User: The target is a bacterial DUF296 domain-containing protein.

Target sequence: MKLFWLAALLTLGCPAQPSSTRKYAKSGDRYLMVLREGDDAFAQLRQLAIDEKIQGATFEGFGFGHAKFGYFDQQKKAYDEREVRDVEIASLRGSIAWQSGAPSLHAHAVATDRGFAAQGGHLLGLQVGKGSLEVEVTPQALPLERARDEELGANVLVLPR

Starting binder: MKTLYERQVELRLEFFKAYDEAKANGESKLAVYKAFQQRLKELLEAQGIDTSEARAENAVVID

In silico complex, binder last:
């Protein structure tokens, strides 16, 4: 009887959105994201920034997934990229700012493989694997812009005067 | 006189307001976002700043 009633109600209101499909919740002045297999962590963080009007934030997390790392090669003027799959994300840290009208992420991570080898650095992308990724996002009151520093050849945070 | 930083923050705050209004009224959030990006692109390019790489790198999908 109860299951029949809930099924009837859910077909009218909420049957397509069980609680397990939610990506984040606000807790106090922070956000806790729980991402699932297939989720693009950076895309989810950018969407959060837009939907929640986050002008600047830091974030940290851990979980399991597929990471793409980059090391900038000054001679090539491009990243040397390395992708690792099916790794523990032992540490994820970064900031959310804005650059050229879009949320701009700067992140580093440490990943460990099944042999417990650790590798990481500058993170170019993170897709959640067969597991989850937990990310805590801490908004800053200060609007954060990121801009090209021509002497460094890198995008850096710009503090207001 | 407003700095470039201040002008960018002002445009973004206008965007946030317009985005919320579009969401509440069932209007296109994507259209509001694209309009904001165009205004910001024009502001930055008037200052000699190339926006193409940052826009590609930081692309967003809005439903």
């Amino acid at each position: 009887m109860k299951l029949f009633w809930l099924a009837a109600l859910l077909t009218l209101g909420c049957p397509a959105q069980p609680s397990s499909t939610r990506k984040y919740a606000k807790s106090g002045d922070r956000y806790l994201m729980v991402l699932r297999e297939g989720d693009d962590a950076f895309a989810q963080l950018r969407q959060l920034a837009i939907d929640e009007k986050i002008q600047g934030a830091t974030f940290e997390g851990f979980g399991f997934g597929h990471a793409k790392f980059g090391y900038f090669d000054q001679q090539k003027k491009a990243y040397d990229e390395r992708e690792v799959r099916d790794v523990e994300i032992a540490s994820l840290r970064g900031s959310i700012a804005w650059q050229s009208g879009a949320p701009s992420l700067h992140a580093h991570a440490v990943a460990t493989d099944r042999g417990f080898a650790a590798q990481g650095g500058h993170l170019l992308g993170l897709q959640v694997g067969k597991g989850s990724l937990e990310v805590e996002v801490t908004p800053q009151a200060l609007p954060l812009e990121r801009a090209r520093d021509e002497e460094l050849g890198a995008n850096v945070l710009v503090l207001p005067r | 006189m407003k700095t470039l930083y201040e002008r960018q923050v002002e445009l973004r705050l206008e965007f946030f307001k317009a985005y919320d209004e579009a969401k509440a009224n069932g209007e296109s959030k994507l259209a509001v976002y694209k309009a904001f990006q165009q205004r910001l692109k024009e502001l930055l390019e008037a200052q000699g700043i190339d926006t193409s790489e940052a826009r590609a790198e930081n692309a967003v999908v809005i439903d």

Reply: All structures and outcomes here reflect a prediction model's view of the interface rather than laboratory measurement.

User: Round 1 is Tyr5Ile/Arg12Phe, in the binder's first helix. Tyr5 hydrogen-bonds to the target's Pro143 backbone and packs against Pro143, Glu145 and Pro160. Arg12 bonds to target Gln55, lies against Trp98 and forms a salt bridge with Glu145. What happens?

Reply: The pair is predicted to impair binding severely, and no reliable pose emerges. Neither new side chain can supply those polar bonds, a plausible cause. The starting binder remains the working design.

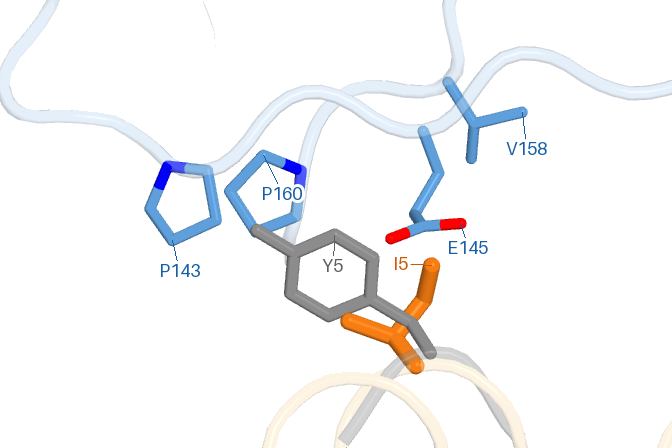
Tyr5Ile overlaid on the earlier pose near target Pro143, Glu145 and Pro160, with the old side chain gray, the new orange and target residues blue. Each close-up shows one of several predicted models, with close polar atoms joined by dashes; some don't hold up in repeat predictions, and the text doesn't count them.

User: Round 2 is Tyr5Gln/Gln8Leu. Like Tyr5, binder Gln8 rests against target Glu145.

Reply: This is expected to reduce affinity sharply and is dropped. The binder cannot be placed confidently. Losing the ring at position 5 again may matter, though neither round isolates it.

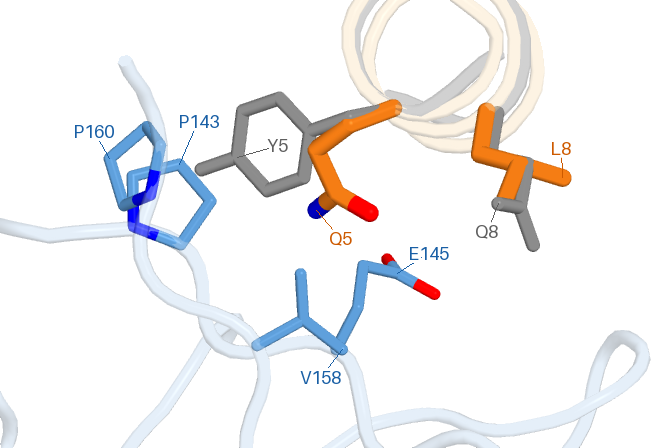
Tyr5Gln/Gln8Leu overlaid on the earlier pose near target Pro143, Glu145 and Pro160.

User: What about Gln8Glu/Tyr33Arg/Gln37Asn? In the second helix, Tyr33 contacts target Ile50 and bonds to the Gly101 backbone, while Gln37 grazes Gly101 and Ala102.

Reply: It underperforms badly in silico and is discarded. The pose is uncertain, but a charge beside nonpolar Ile50 and an acid beside Glu145 are both suspects.

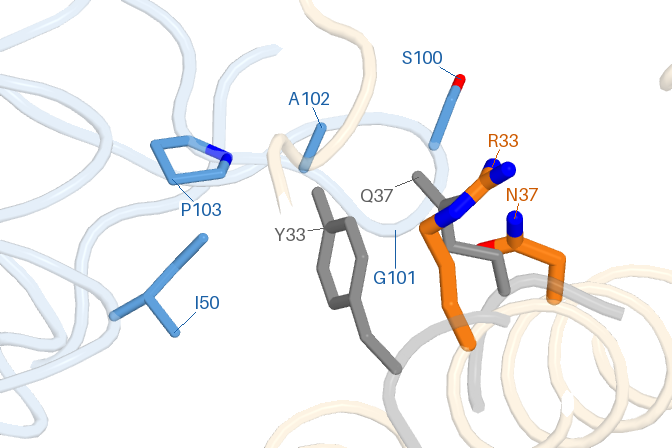
Tyr33Arg/Gln37Asn near target Ile50, Gly101 and Ala102.

User: Next is Phe16Glu/Phe36Tyr. Phe16 packs against target Lys53, Gln55 and Trp98, and Phe36 against Gly101.

Reply: The combination is computed to be highly unfavorable, so it is set aside. Tyr36 still meets Gly101. Glu16 touches Lys53 and bonds to Gln55 but loses Trp98, suggesting that a hydrogen bond cannot replace the aromatic packing.

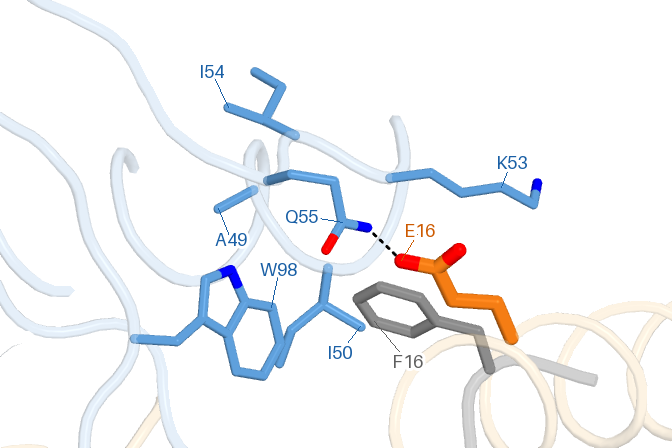
Phe16Glu near target Lys53, Gln55 and Trp98.

User: Round 5 is Phe15Lys/Tyr33Met/Leu44Asp. Phe15 and Tyr33 both cover target Ile50, and Leu44 leans on Ser100.

Reply: It is predicted to be strongly deleterious, yields no trustworthy pose and is not kept. Stripping two rings from Ile50 could explain this.

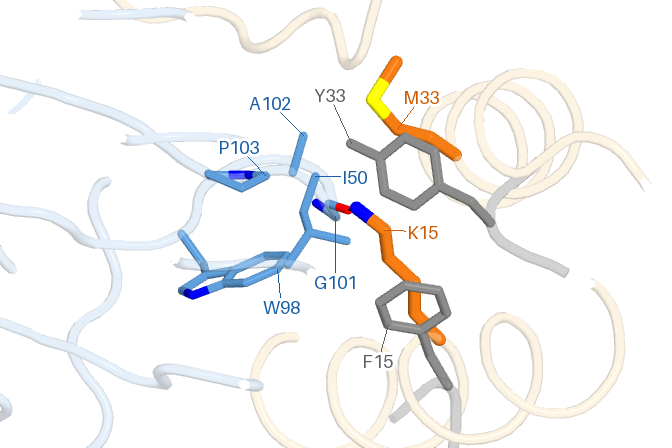
Phe15Lys/Tyr33Met near target Ile50, Trp98 and Gly101.

User: And Leu44Asp/Asp63Gln? Leu44 again starts against target Ser100, while the binder's terminal Asp63 has no stable partner.

Reply: This is expected to enhance affinity and becomes the working design. Asp44 only brushes Ser100, and Gln63 brushes target Gln47. Binder Phe36 gains contact with Trp98, and Ile62 with Ile50, so the benefit may be indirect.

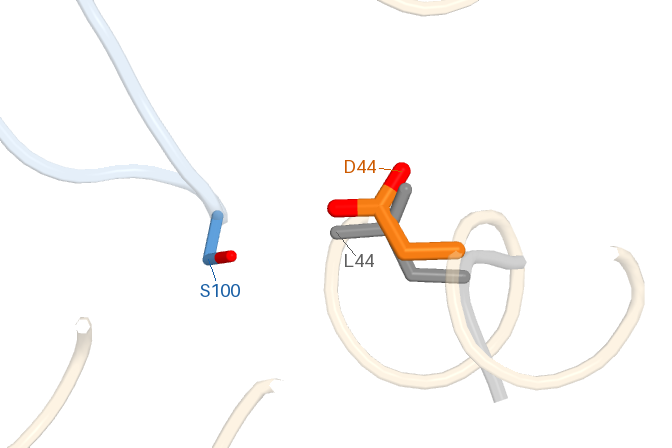
Leu44Asp beside target Ser100.

User: Round 7 is Tyr5Phe/Val60Ala. Tyr5 has its bond to target Pro143, and Val60, in the third helix, packs against Arg46 and Ile50.

Reply: The variant underperforms in silico and is dropped. Phe5 keeps the packing but lacks the bonding hydroxyl, and Ala60 has no lasting target contact. Either loss could be responsible.

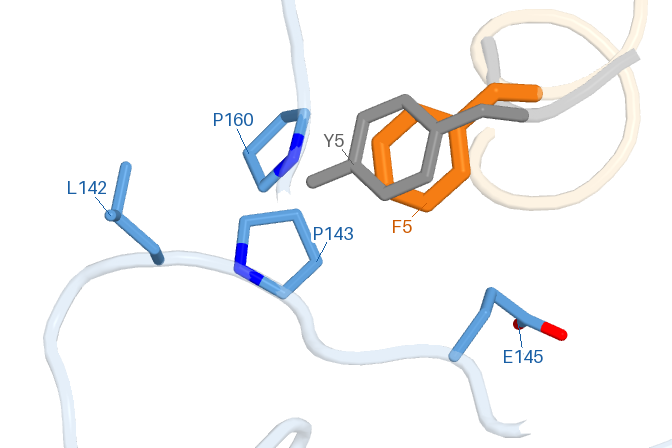
Tyr5Phe near target Pro143, Glu145 and Pro160.

User: How about Glu53Ala/Ala54Ser? Binder Glu53 has no consistent contact, and Ala54 sits against target Gln99.

Reply: The pair is predicted to be neutral, so the working design stands. Ala53 stays clear of the target. Ser54 keeps Gln99 and adds a hydrogen bond to Ser100, with no evident net gain.

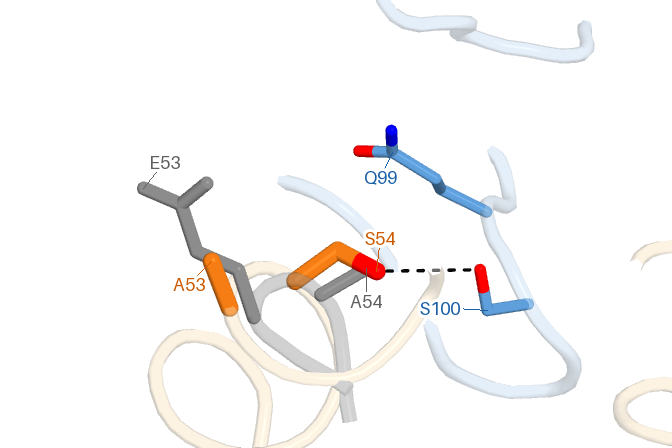
Glu53Ala/Ala54Ser near target Gln99 and Ser100.

User: Round 9 is Gln8Glu/Arg55Ala. Gln8 packs against target Glu145, and binder Arg55 skims Ser100.

Reply: This is predicted to impair binding and is left behind. Ala55 loses its slight contact, while Glu8 puts a negative charge beside Glu145. Repulsion is the likelier cause, and would also fit round 3.

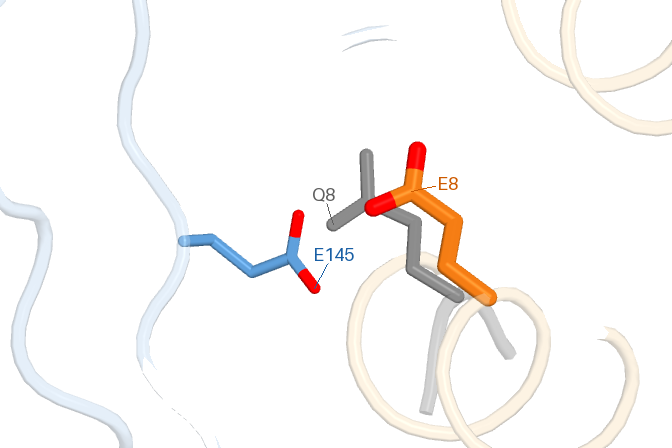
Gln8Glu beside target Glu145.

User: Then Leu40Ile/Glu57Ala/Val61Ala? Leu40 lies on the target's Ser100 and Gly101 loop. Glu57 lightly touches target Arg46, and Val61 Gln47.

Reply: The trio is computed to be favorable and is carried forward. Ile40 keeps both loop contacts, and neither alanine holds onto the target. Binder Asn58 gains Ala102, but Thr51 and Val60 lose packing, so the contacts offer no clear explanation.

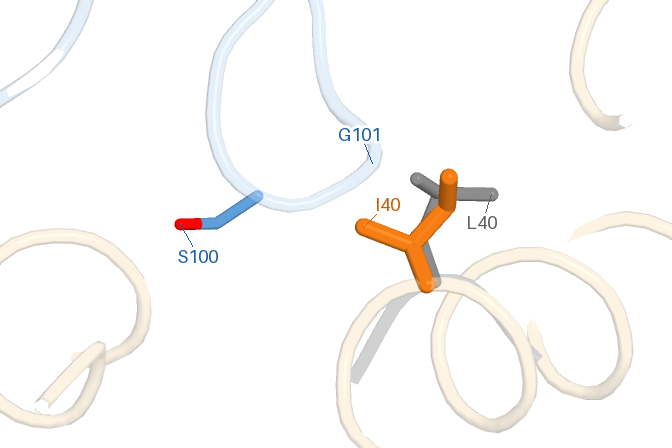
Leu40Ile near target Ser100 and Gly101.

User: Round 11 is Tyr33Phe/Ile62Met. Tyr33 now packs against target Ile50 and Ala102, and Ile62 has no regular partner.

Reply: The result outperforms the working design in silico and replaces it. Phe33 keeps both contacts, so the hydroxyl seems dispensable. Met62 reaches target Arg46, perhaps helping, although binder Phe15 loses its Ile50 contact and Tyr19 its bond to target Asp51.

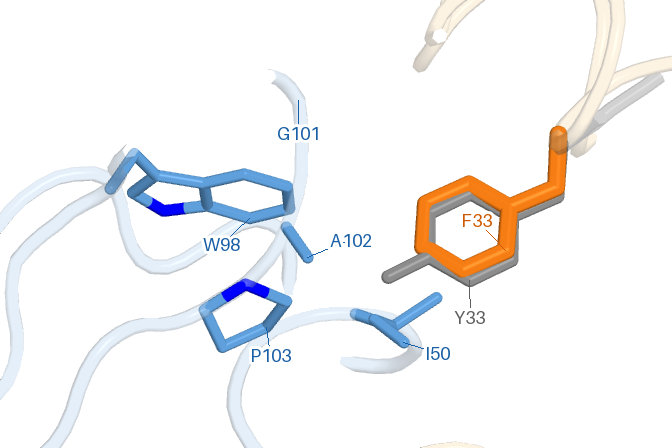
Tyr33Phe near target Ile50 and Ala102.

User: What of Ile40Leu/Asp44Tyr? Ile40 covers target Ser100 and Gly101, and Asp44 hardly meets Ser100.

Reply: It is expected to reduce affinity and is not adopted. Leu40 retains only Ser100. Tyr44 bonds to target Glu145, while binder Tyr5 loses its packing there. The new bond may not repay those losses.

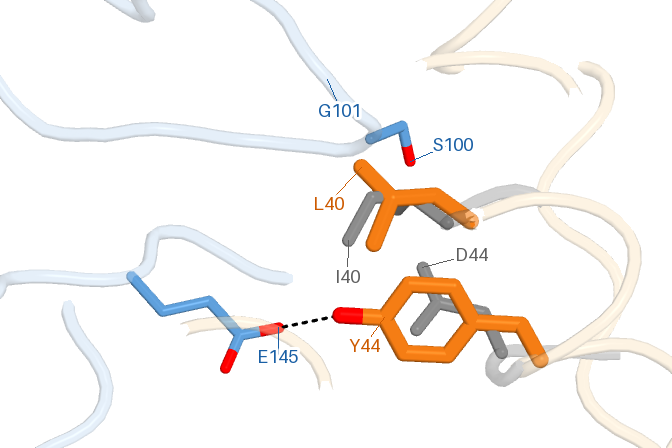
Ile40Leu/Asp44Tyr near target Ser100, Gly101 and Glu145.

User: Round 13 is Phe16Asp/Asn58Ile. Phe16 lies against target Lys53, Gln55 and Trp98. Asn58 bonds to the backbone of target Gln99 and Ser100 and touches Ala102.

Reply: This is computed to be very unfavorable, with no dependable pose, and is discarded. It removes both a ring and a hydrogen-bonding amide, and either could be decisive.

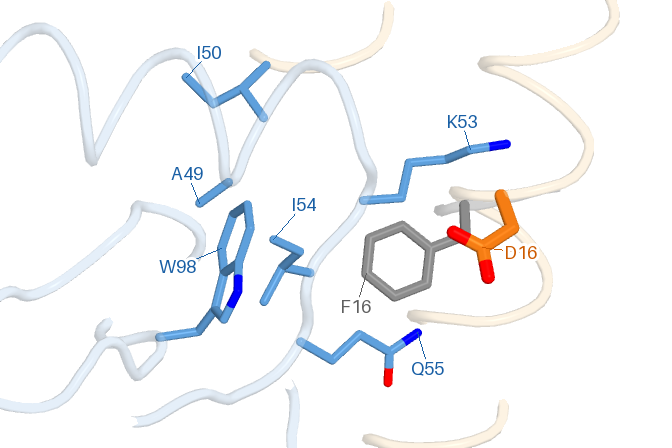
Phe16Asp near target Lys53, Gln55 and Trp98.

User: And Phe36Tyr/Thr51Ser? Phe36 contacts target Trp98 and Gly101, while Thr51, in a binder loop, grazes Ser100.

Reply: The pair is predicted to be beneficial and joins the working design. Both positions keep the same contacts, leaving the gain unexplained. It does suggest that Phe16Glu was the main problem in round 4.

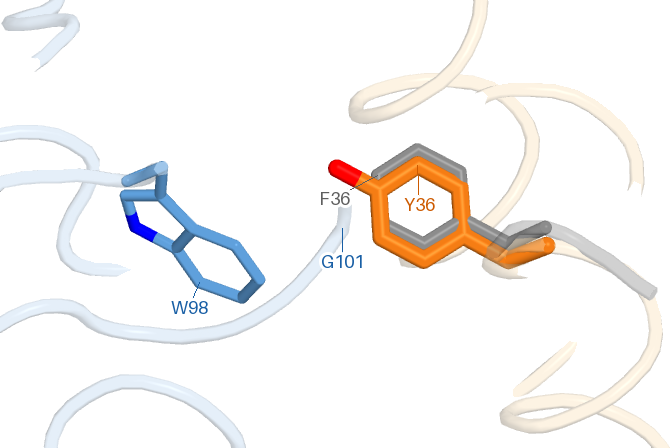
Phe36Tyr near target Trp98 and Gly101.

User: Round 15 is Leu13Ile/Ala54Val. Leu13 brushes target Gln55, and Ala54 rests on Gln99.

Reply: Affinity is expected to stay about the same, and neither change is kept. Ile13 still brushes Gln55. Val54 adds packing on Ser100, possibly offset by the loss of a salt bridge that binder Glu53 has by now formed with target Arg148.

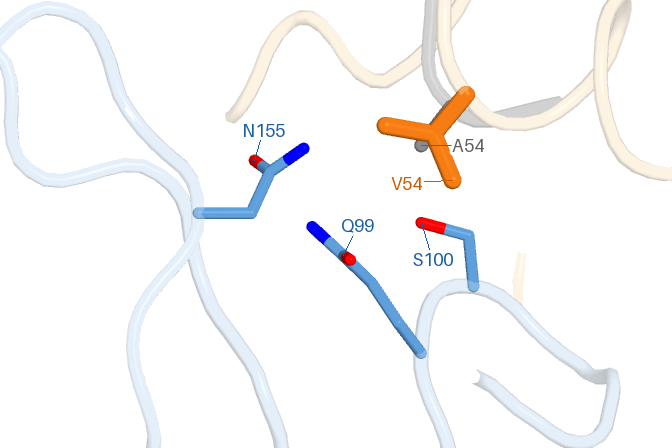
Ala54Val near target Gln99 and Ser100.

User: How does Tyr19Met/Asp44Tyr fare? Tyr19 currently bonds to target Gln47 and Asp51 and packs against Ile50. Asp44 skims Ser100.

Reply: It is predicted to impair binding greatly and is dropped. Met19 loses both bonds and scarcely reaches Ile50, while Tyr44 packs on Ser100. The binder shifts, and Asn58 loses its hold on the target. A missing anchor at 19 or added bulk at 44 could be the cause.

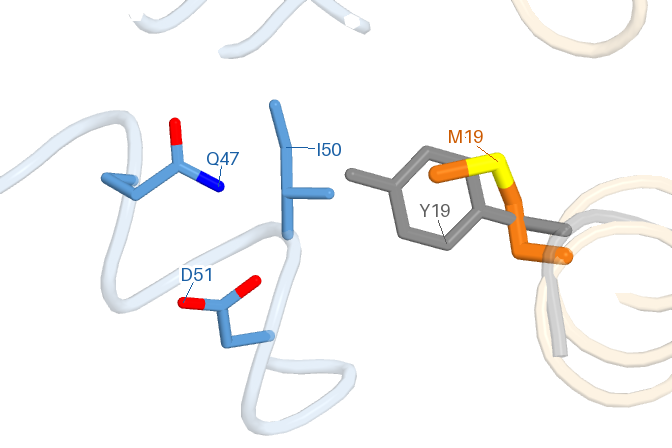
Tyr19Met near target Gln47, Ile50 and Asp51.

User: Round 17 is Arg12Ile/Ile40Thr. Arg12 engages target Gln55, Trp98 and Glu145, and Ile40 covers Ser100 and Gly101.

Reply: This underperforms by a wide margin in silico, so the working design stays. Ile12 keeps only Trp98, and Thr40 only Gly101. Losing arginine's salt bridge and hydrogen bond probably contributes, as it may in round 1.

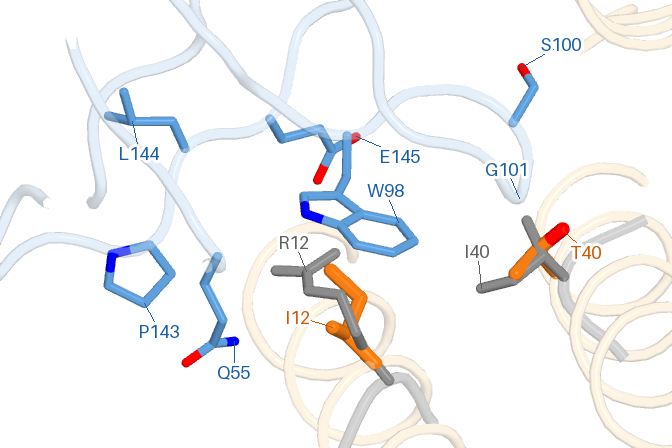
Arg12Ile/Ile40Thr near target Gln55, Trp98, Ser100, Gly101 and Glu145.

User: What about Phe16Ile/Asn58Leu? Phe16 still packs against target Lys53, Gln55 and Trp98, and Asn58 bonds to the Gln99 and Ser100 backbone.

Reply: The pair is predicted to be severely deleterious and is discarded. No convincing pose forms. Being nonpolar may not suffice at 16, and leucine cannot make asparagine's side-chain bonds, but the two effects cannot be separated.

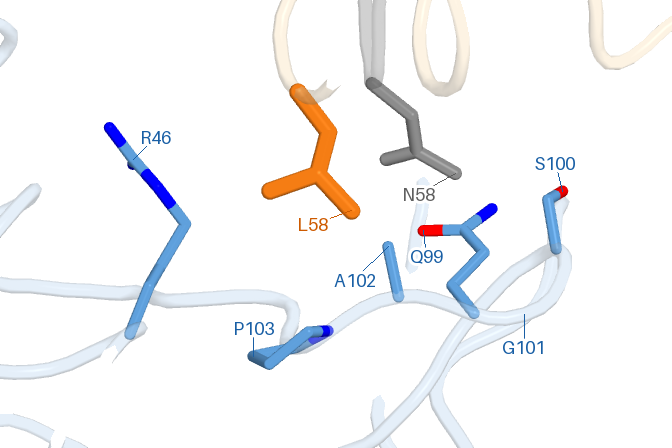
Asn58Leu near target Gln99, Ser100 and Ala102.

User: Which design comes out best, and what does this target want?

Reply: The round 14 design, which has a confidently modelled interface and is predicted to bind far better than the start. It carries Tyr33Phe/Phe36Tyr/Leu40Ile/Leu44Asp/Thr51Ser/Glu57Ala/Val61Ala/Ile62Met/Asp63Gln.

Final binder: MKTLYERQVELRLEFFKAYDEAKANGESKLAVFKAYQQRIKELDEAQGIDSSEARAANAVAMQ

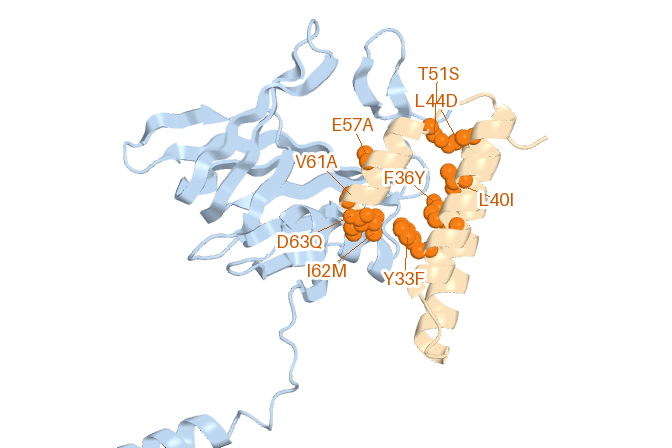
The final complex, with the target pale blue, the binder pale orange and side chains that differ from the start as orange spheres.

Because changes always come in groups, each position's role is an inference. The predictions favor aromatic binder residues at 15, 16, 19, 33 and 36 around the target's Ile50 and Trp98. They favor Tyr5 and Tyr19, whose hydroxyls can bond to target Pro143 and to Gln47 and Asp51, and Arg12 linking target Gln55 and Glu145. Along the target stretch from Gln99 to Ala102, they favor nonpolar Ile40 for packing and Asn58 for backbone hydrogen bonds. Binder Met62 against target Arg46 may add support, while position 54 tolerates alanine, serine or valine.

The predictions disfavor an acid at binder position 8, tyrosine at 44, nonpolar replacements for Arg12 or Asn58, and above all giving up the interface's aromatic rings.